The target is catechol 2,3-dioxygenase from an unclassified Variovorax.

Target sequence: MSTLKLNRPLRLSHGTLSCRDLAASRRFYEEFLGLDCVEHVAGRAMMIRLGGYWTVVCLPSPREQKLDVHNHWGLDLESRAAVDIARALALQHQEDYGIRRVLPARELHGDYGFYLEDRDGNWWEFQCLGGRDYDDIFRAGDQVRAPEGPRP

Starting binder sequence: MKKNLSREEKEKLLREALALAKRIIRRYGRRVGLTPEEAEEEYRKFAKVFTKEFWENQFGEPYEPEQ

Co-folded model of the target and the binder:
Amino acid sequence: MSTLKLNRPLRLSHGTLSCRDLAASRRFYEEFLGLDCVEHVAGRAMMIRLGGYWTVVCLPSPREQKLDVHNHWGLDLESRAAVDIARALALQHQEDYGIRRVLPARELHGDYGFYLEDRDGNWWEFQCLGGRDYDDIFRAGDQVRAPEGPRP
Amino acid sequence: MKKNLSREEKEKLLREALALAKRIIRRYGRRVGLTPEEAEEEYRKFAKVFTKEFWENQFGEPYEPEQ
């Protein structure tokens, strides 16, 4: 007997983000992040993805925006070394790509990663999953213990 | 509790990370028009700073080069 759901979408297929300069942001997405970009509506929209059906739609906007790390896009890297290298490269090329902030790499629950704020205030997480991937998490189901909180 | 990695094992991980970084920087250099010599110099600048940070981030201890 199936769980009752009022809506049954086929999939969670995309998200959106804003940028102020499509060409400058495309250089960052392609060169630094390693993503594939297609400007599917000239001057008005660009799709960004890597390898899968899921895509992020980049929409040009002249307005400055203020986001924080809770509004981010995740990038999985193959190893802890790849995370450290990506962070070092972000610091080295910060001016070249207009990167606003590069936060310290940290451990949380076996994962290892850092956050980066791009030229338009969008946040990106570079991470290496340490023990449980997302399929493992969904198989385990809801947890009753809260994670360990921040420390002073 | 500290990990049971020997100095030799830590150095192997560092060498592997540096090899990965070198490949990435060479690929980037070709894309942006650096000569192989220019890309090698960019790698050397990167590695000088990266080595200490990688060691301290990964092993939680100060980096002390071997004699």

All structures and binding effects described here are computed predictions, and none has been measured.

## Variant 1: Leu20Phe/Ala21Asp

The binder substitutions Leu20Phe/Ala21Asp give a variant far inferior by the score to the starting design, which remains the reference, meaning the best design so far. In the binder's first helix, Leu20 rests against target Ala82 and Ile85, and Ala21 against the same isoleucine. The variant cannot be placed reliably on the target. A carboxylate beside a hydrophobic side chain is a plausible cause, although the larger ring may contribute.

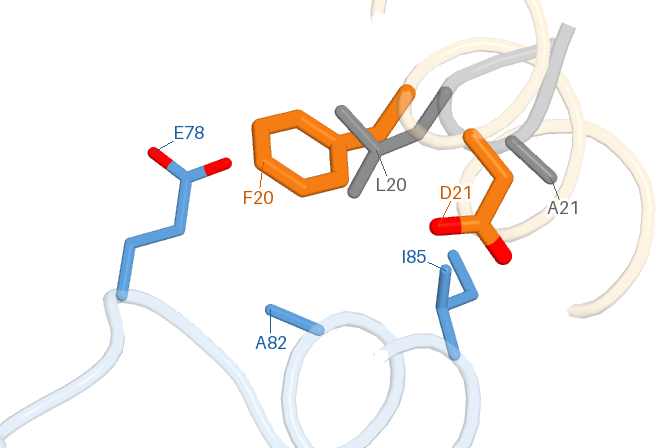
Leu20Phe/Ala21Asp is overlaid on the earlier design's pose, with old side chains in gray, new ones in orange, and target Glu78, Ala82 and Ile85 in blue. Only one of the repeated predictions is pictured each time, with dashes for its possible hydrogen bonds; the text follows the consensus of the predictions, so the two can differ.

## Variant 2: Lys2Leu

Lys2Leu is superior by the score and becomes the reference. In the binder's N-terminal loop, lysine has no stable partner, whereas leucine lies against target Arg80. Binder Met1 also gains a backbone hydrogen bond to target Glu107. Leucine probably suits the aliphatic part of the arginine while removing a like charge from its vicinity.

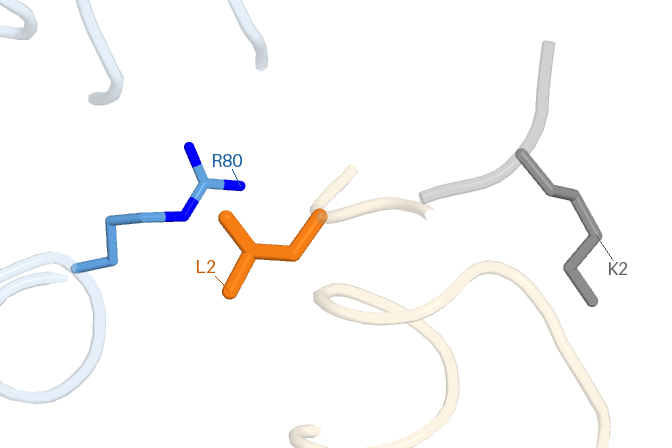
Lys2Leu is shown beside target Arg80, with the old binder overlaid on the new pose.

## Variant 3: Met1His/Tyr28Arg

With Met1His/Tyr28Arg, the design is superior by the score, and both substitutions join Leu2 in the reference. Binder His1 keeps the backbone hydrogen bond to target Glu107, and Arg28, in the first helix, lies against target His93 as the tyrosine does. Binder Asn57 and Gln58 lose their hydrogen bonds to target Tyr112. These contacts do not explain the improvement.

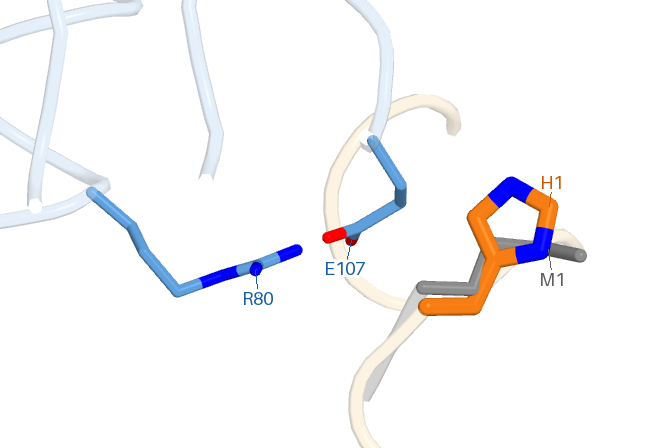
Met1His is shown with target Arg80 and Glu107.

## Variant 4: Asn57Asp

Asn57Asp is far inferior by the score. Asn57, in the binder's second helix, grazes target Arg80, Asp84 and Tyr112, while aspartate retains only the marginal contact with Tyr112. Binder Leu2 and Gln58 lose their packing against target Arg80, and binder His1 its bond to target Glu107. Because the side chain hardly changes in size, repulsion from target Asp84 is a reasonable inference.

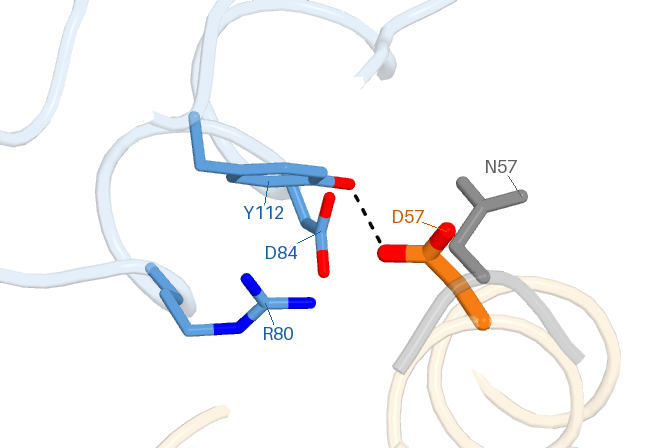
Asn57Asp is shown with target Arg80, Asp84 and Tyr112.

## Variant 5: Leu2Ala/Glu42Asp

The pair Leu2Ala/Glu42Asp proves inferior by the score. Alanine gives up the leucine's contact with target Arg80, and the neighboring His1 loses its bond to target Glu107. In the second helix, Glu42 lightly brushes target Gln92 and His93, and the shorter aspartate only Gln92. Binder Gln58 regains a hydrogen bond to target Tyr112. Release of the N-terminal loop may explain the decline, but the two effects cannot be separated.

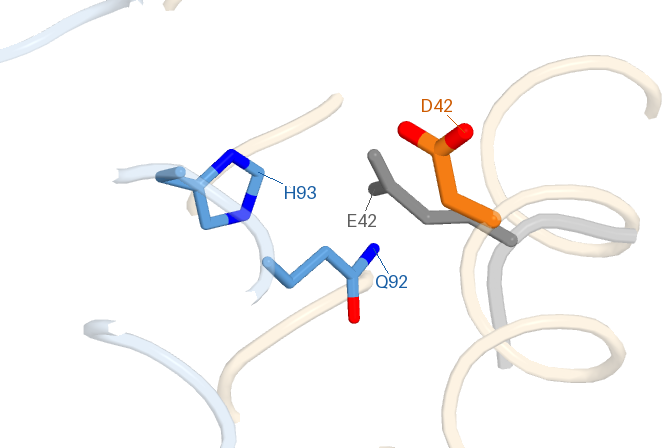
Glu42Asp appears with target Gln92 and His93.

## Variant 6: Ala17Val

Ala17Val yields a design that is far inferior by the score. This first-helix alanine only skims target Ala81 and Ile85, whereas valine presses against both. Further along the binder, Ile24, Arg28 and Val32 gain contacts, but His1, Leu2 and Phe54 lose theirs with target Glu107, Arg80 and Ala81, respectively. The branched side chain may act as a wedge, shifting the binder away from one end of the site.

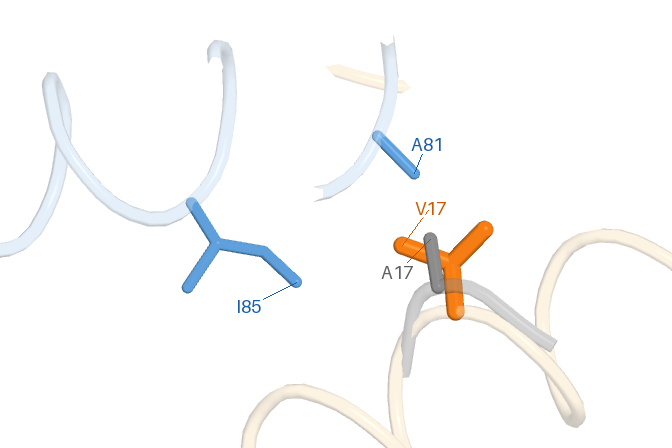
Ala17Val is shown beside target Ala81 and Ile85.

## Variant 7: Leu2Trp/Gln58Val

Leu2Trp/Gln58Val is, by the score, far inferior to the reference. Tryptophan does not keep the leucine's contact with target Arg80. Gln58, in the second helix, hydrogen-bonds to target Arg80 and Asp84, which a valine side chain cannot do, and only a faint contact with Asp84 remains. Binder His1 and Phe54 also lose contacts, while Arg28, Arg31 and Val32 gain some. Either substitution could loosen the region around target Arg80.

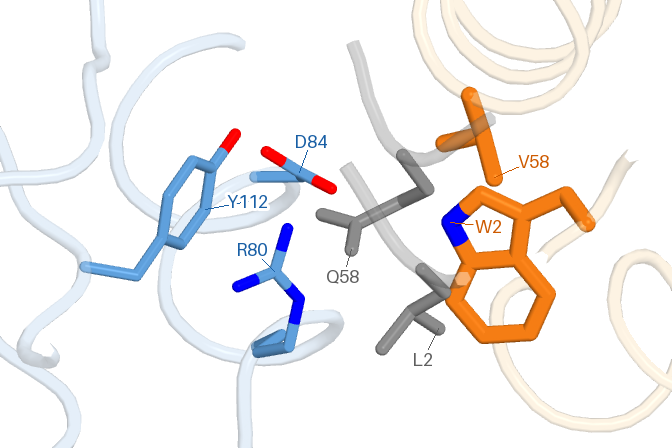
Leu2Trp/Gln58Val is shown with target Arg80, Asp84 and Tyr112.

## Variant 8: Phe50His

The single substitution Phe50His is far inferior by the score. From the second helix, Phe50 covers target Asp84 and Ile85, but histidine meets target Ala88 instead. Binder Phe54 leaves target Ala81 and picks up Ile85 and Ala88, and binder Gln58 loses its hydrogen bond to target Arg80. The polar imidazole appears to be a poor cover for the isoleucine, and the surrounding interface rearranges.

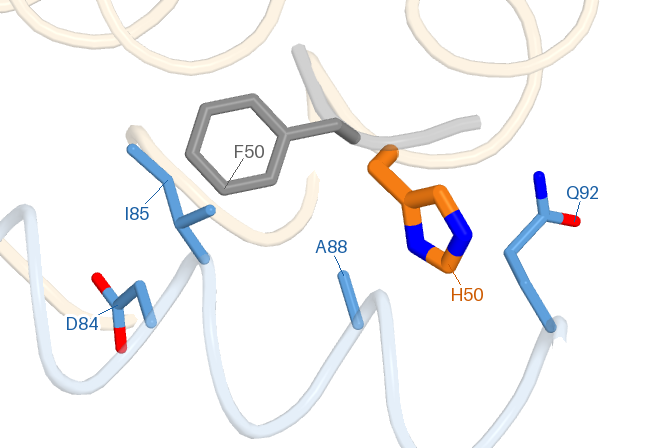
Phe50His appears with target Asp84, Ile85, Ala88 and Gln92.

## Variant 9: Ala21Lys/Phe50Met

Ala21Lys/Phe50Met leaves the design far inferior by the score. Both original residues contact target Ile85, one from each binder helix, and the variant has no dependable modelled position. A long, charged lysine may fit badly in the space of an alanine, although a contribution from the flexible methionine cannot be excluded.

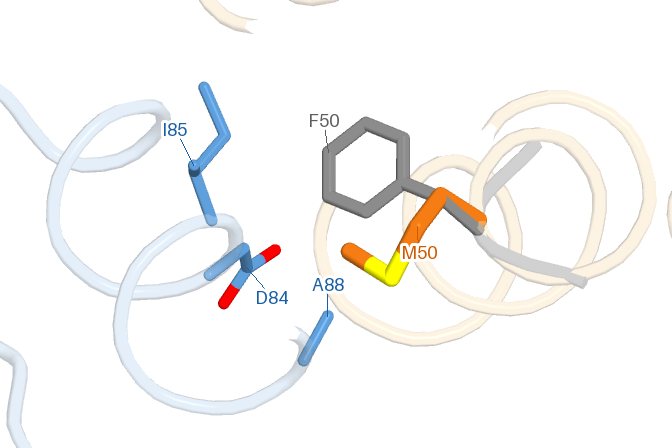
Phe50Met is overlaid on the earlier design's pose near target Asp84, Ile85 and Ala88.

## Variant 10: Ala21Val/Glu42Arg

The variant carrying Ala21Val/Glu42Arg is far inferior by the score. Valine preserves the alanine's contact with target Ile85, while arginine loses the glutamate's slight contacts with target Gln92 and His93. Binder Arg28 gains a hydrogen bond to target Tyr97. Crowding at position 21 or charge reversal at position 42 may matter, but these modest contact changes do not explain so large a decline.

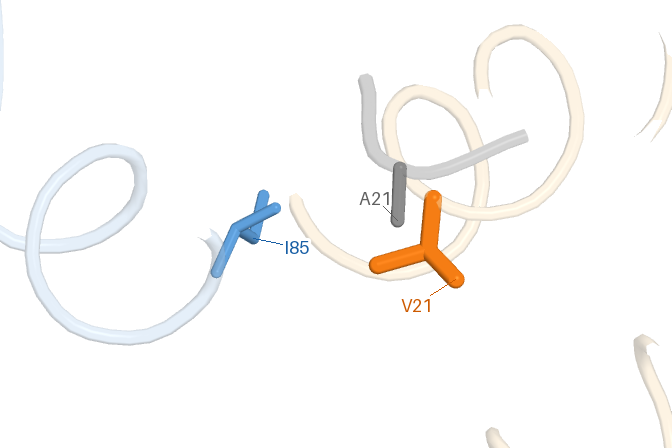
Ala21Val is shown beside target Ile85.

## Variant 11: Gln58Tyr

Gln58Tyr is inferior by the score. Tyrosine lies against target Asp84 and hydrogen-bonds to it, but lacks the glutamine's interactions with target Arg80. Binder His1 and Leu2 lose their contacts, and binder Phe54 leaves target Ala81. Gains elsewhere, including a salt bridge from binder Arg31 to target Glu30, apparently fail to compensate. An amide, with separate donor and acceptor groups, seems better suited to bridging arginine and aspartate.

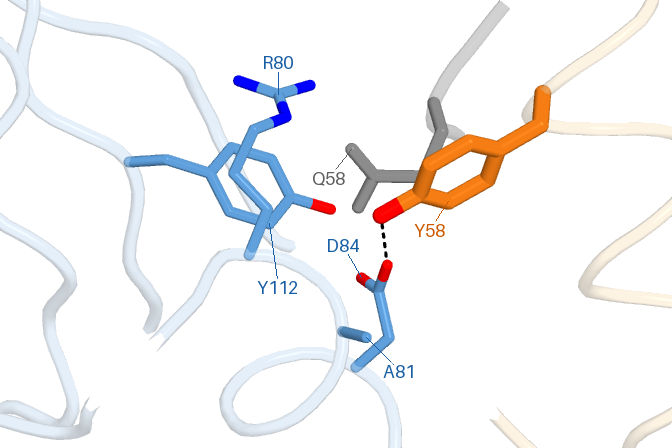
Gln58Tyr is shown with target Arg80, Ala81, Asp84 and Tyr112.

## Variant 12: Phe50His/Gln58Tyr

The combination Phe50His/Gln58Tyr is far inferior by the score. The original residues together engage target Arg80, Asp84 and Ile85, and with both replaced no trustworthy arrangement of the complex emerges. Each substitution is unfavorable alone, and neither rescues the other, perhaps because they disturb adjoining parts of one site.

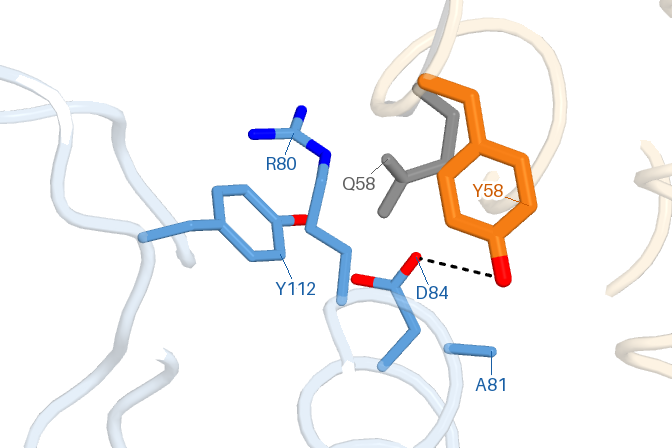
The Gln58Tyr substitution of this pair appears with target Arg80, Ala81, Asp84 and Tyr112.

## Variant 13: Ala17Gly/Ile24Gln

With Ala17Gly/Ile24Gln, the binder is far inferior by the score. Both first-helix positions keep their glancing contacts, 17 with target Ala81 and Ile85, and 24 with target Ile85 and Leu89. Binder Arg28 adds a hydrogen bond to target Tyr97. The contacts offer no explanation, but glycine may destabilize the helix, and glutamine brings a polar group near a hydrophobic surface.

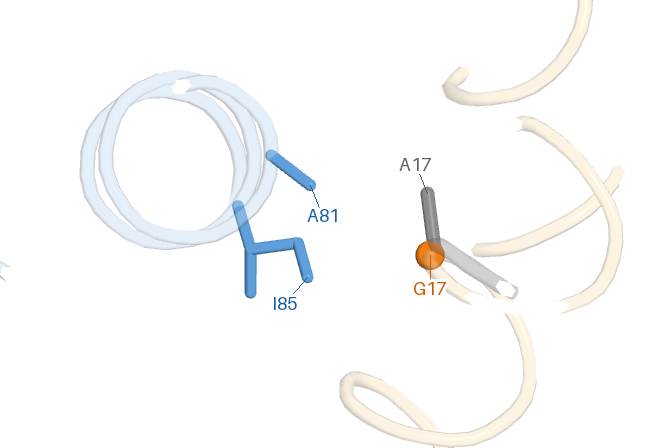
Ala17Gly is shown with target Ala81 and Ile85.

## Variant 14: Ile24Val/Phe50Tyr

Ile24Val/Phe50Tyr proves far inferior by the score. In the reference, binder Ile24 sits at the edge of target Ile85 and Leu89, and binder Phe50 covers target Asp84 and Ile85. The variant's placement is too uncertain to assign contacts. The added hydroxyl may be costly to bury, or the smaller valine may leave a gap.

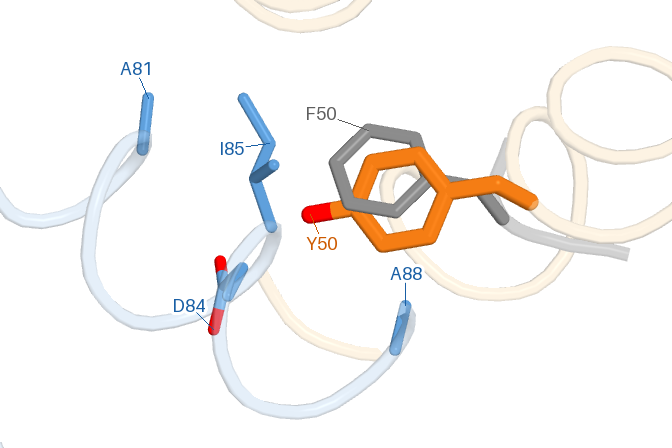
Phe50Tyr appears with target Ala81, Asp84, Ile85 and Ala88.

## Variant 15: His1Asn/Phe46Met

By the score, His1Asn/Phe46Met is far inferior. Asparagine loses the backbone hydrogen bond to target Glu107. Phe46, in the second helix, spans target Ile85, Ala88 and Leu89, whereas methionine lies against Ala88 and Gln92, with a backbone hydrogen bond to the latter. Other polar contacts appear, including a salt bridge from binder Glu53 to target Arg87. They may be a poor exchange for hydrophobic coverage, though neither substitution is tested alone.

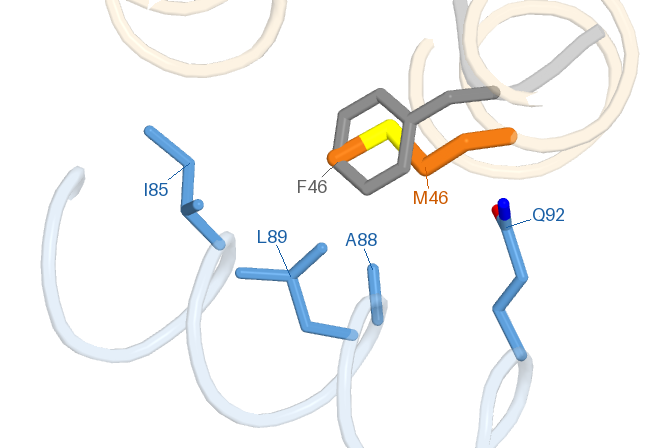
Phe46Met is shown with target Ile85, Ala88, Leu89 and Gln92.

## Variant 16: Phe54Met

Phe54Met makes the design far inferior by the score. The second-helix phenylalanine rests on target Ala81 and Asp84, while methionine only just reaches Asp84. Binder His1 also loses its bond to target Glu107. The broad, rigid ring probably covers this surface in a way that a narrow, flexible chain cannot.

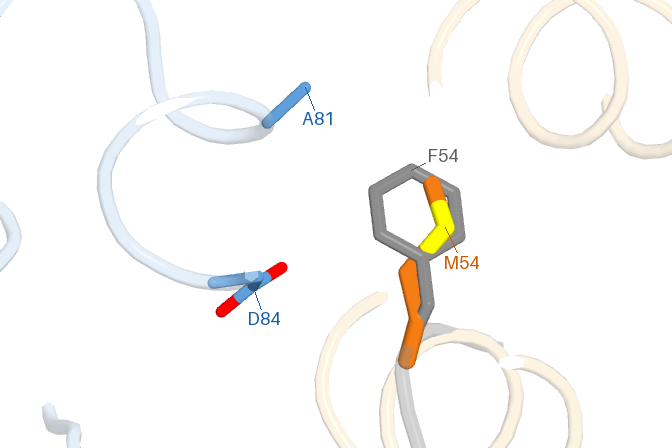
Phe54Met is shown beside target Ala81 and Asp84.

## Variant 17: Leu20Phe/Glu42Asp

Leu20Phe/Glu42Asp is inferior to the reference by the score. Phenylalanine keeps the leucine's contact with target Ile85, and aspartate forms a backbone hydrogen bond to target Gln92, which the glutamate only brushes. Binder Glu53 gains a salt bridge to target Arg87, and binder Asn57 gains hydrogen bonds to target Arg80 and Tyr112, so the contacts do not account for the decline. That a complex is still modelled with Phe20 hints that Asp21 is the more disruptive substitution in variant 1.

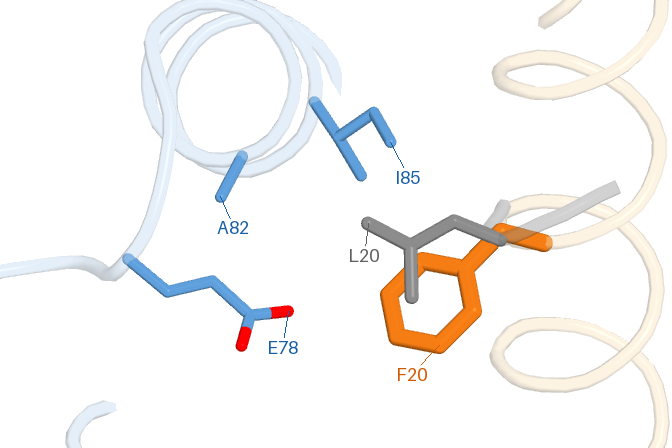
Leu20Phe appears with target Glu78, Ala82 and Ile85.

## Variant 18: Arg26Gln/Phe50Leu

Arg26Gln/Phe50Leu is superior by the score, and both substitutions enter the reference. Position 26, in the first helix, has no persistent target contact with either side chain. Leu50 preserves the packing against target Asp84 and Ile85, while binder Asn57 now settles against Asp84 and hydrogen-bonds to both it and target Tyr112. A smaller hydrophobic residue may let the second helix seat better, although an indirect effect of Gln26 remains possible.

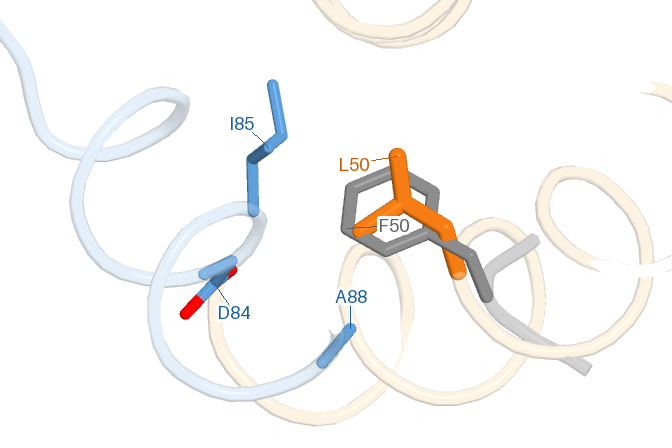
Phe50Leu is shown with target Asp84, Ile85 and Ala88.

## The resulting design and its interface

Variant 18 is the best design overall. It carries Met1His/Lys2Leu/Arg26Gln/Tyr28Arg/Phe50Leu, is far superior to the starting design by the score, and has a confidently predicted interface.

Final binder sequence: HLKNLSREEKEKLLREALALAKRIIQRRGRRVGLTPEEAEEEYRKFAKVLTKEFWENQFGEPYEPEQ

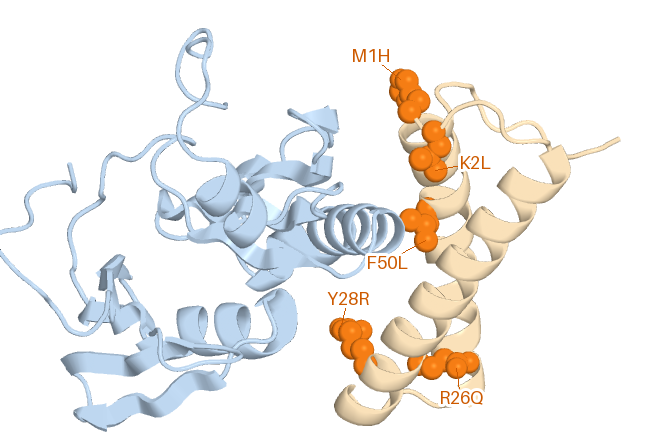
The whole final complex is shown with the target in pale blue, the binder in pale orange, and side chains that differ from the start as orange spheres.

The predictions favor a closely fitted hydrophobic cover for the target helix around Ile85. The binder's first helix supplies Leu20 and Ala21, and its second supplies Phe46 over target Ile85, Ala88 and Leu89, Leu50 over target Asp84 and Ile85, and Phe54 over target Ala81 and Asp84. Binder position 50 does best with leucine or phenylalanine, position 54 prefers phenylalanine to methionine, and position 17 prefers alanine to valine. The case for keeping Leu20, Ala21, Ile24 and Phe46 rests on paired substitutions and is less certain.

Around this core, the predictions favor neutral amides at binder positions 57 and 58, which between them hydrogen-bond to target Arg80, Asp84 and Tyr112. They also favor leucine at position 2 against target Arg80, accompanied by a backbone bond from residue 1 to target Glu107. At the other end of the site, binder Arg28 and Glu42 meet target His93 and Gln92, respectively, although their individual contributions are unresolved.

For predicted binding, the changes to avoid are added bulk at binder position 17, bulk or charge at 21, a polar ring at 50, a negative charge at 57 and loss of the amide at 58. New polar contacts at the periphery do not appear to make up for a disturbed fit around target Arg80, Asp84 and Ile85.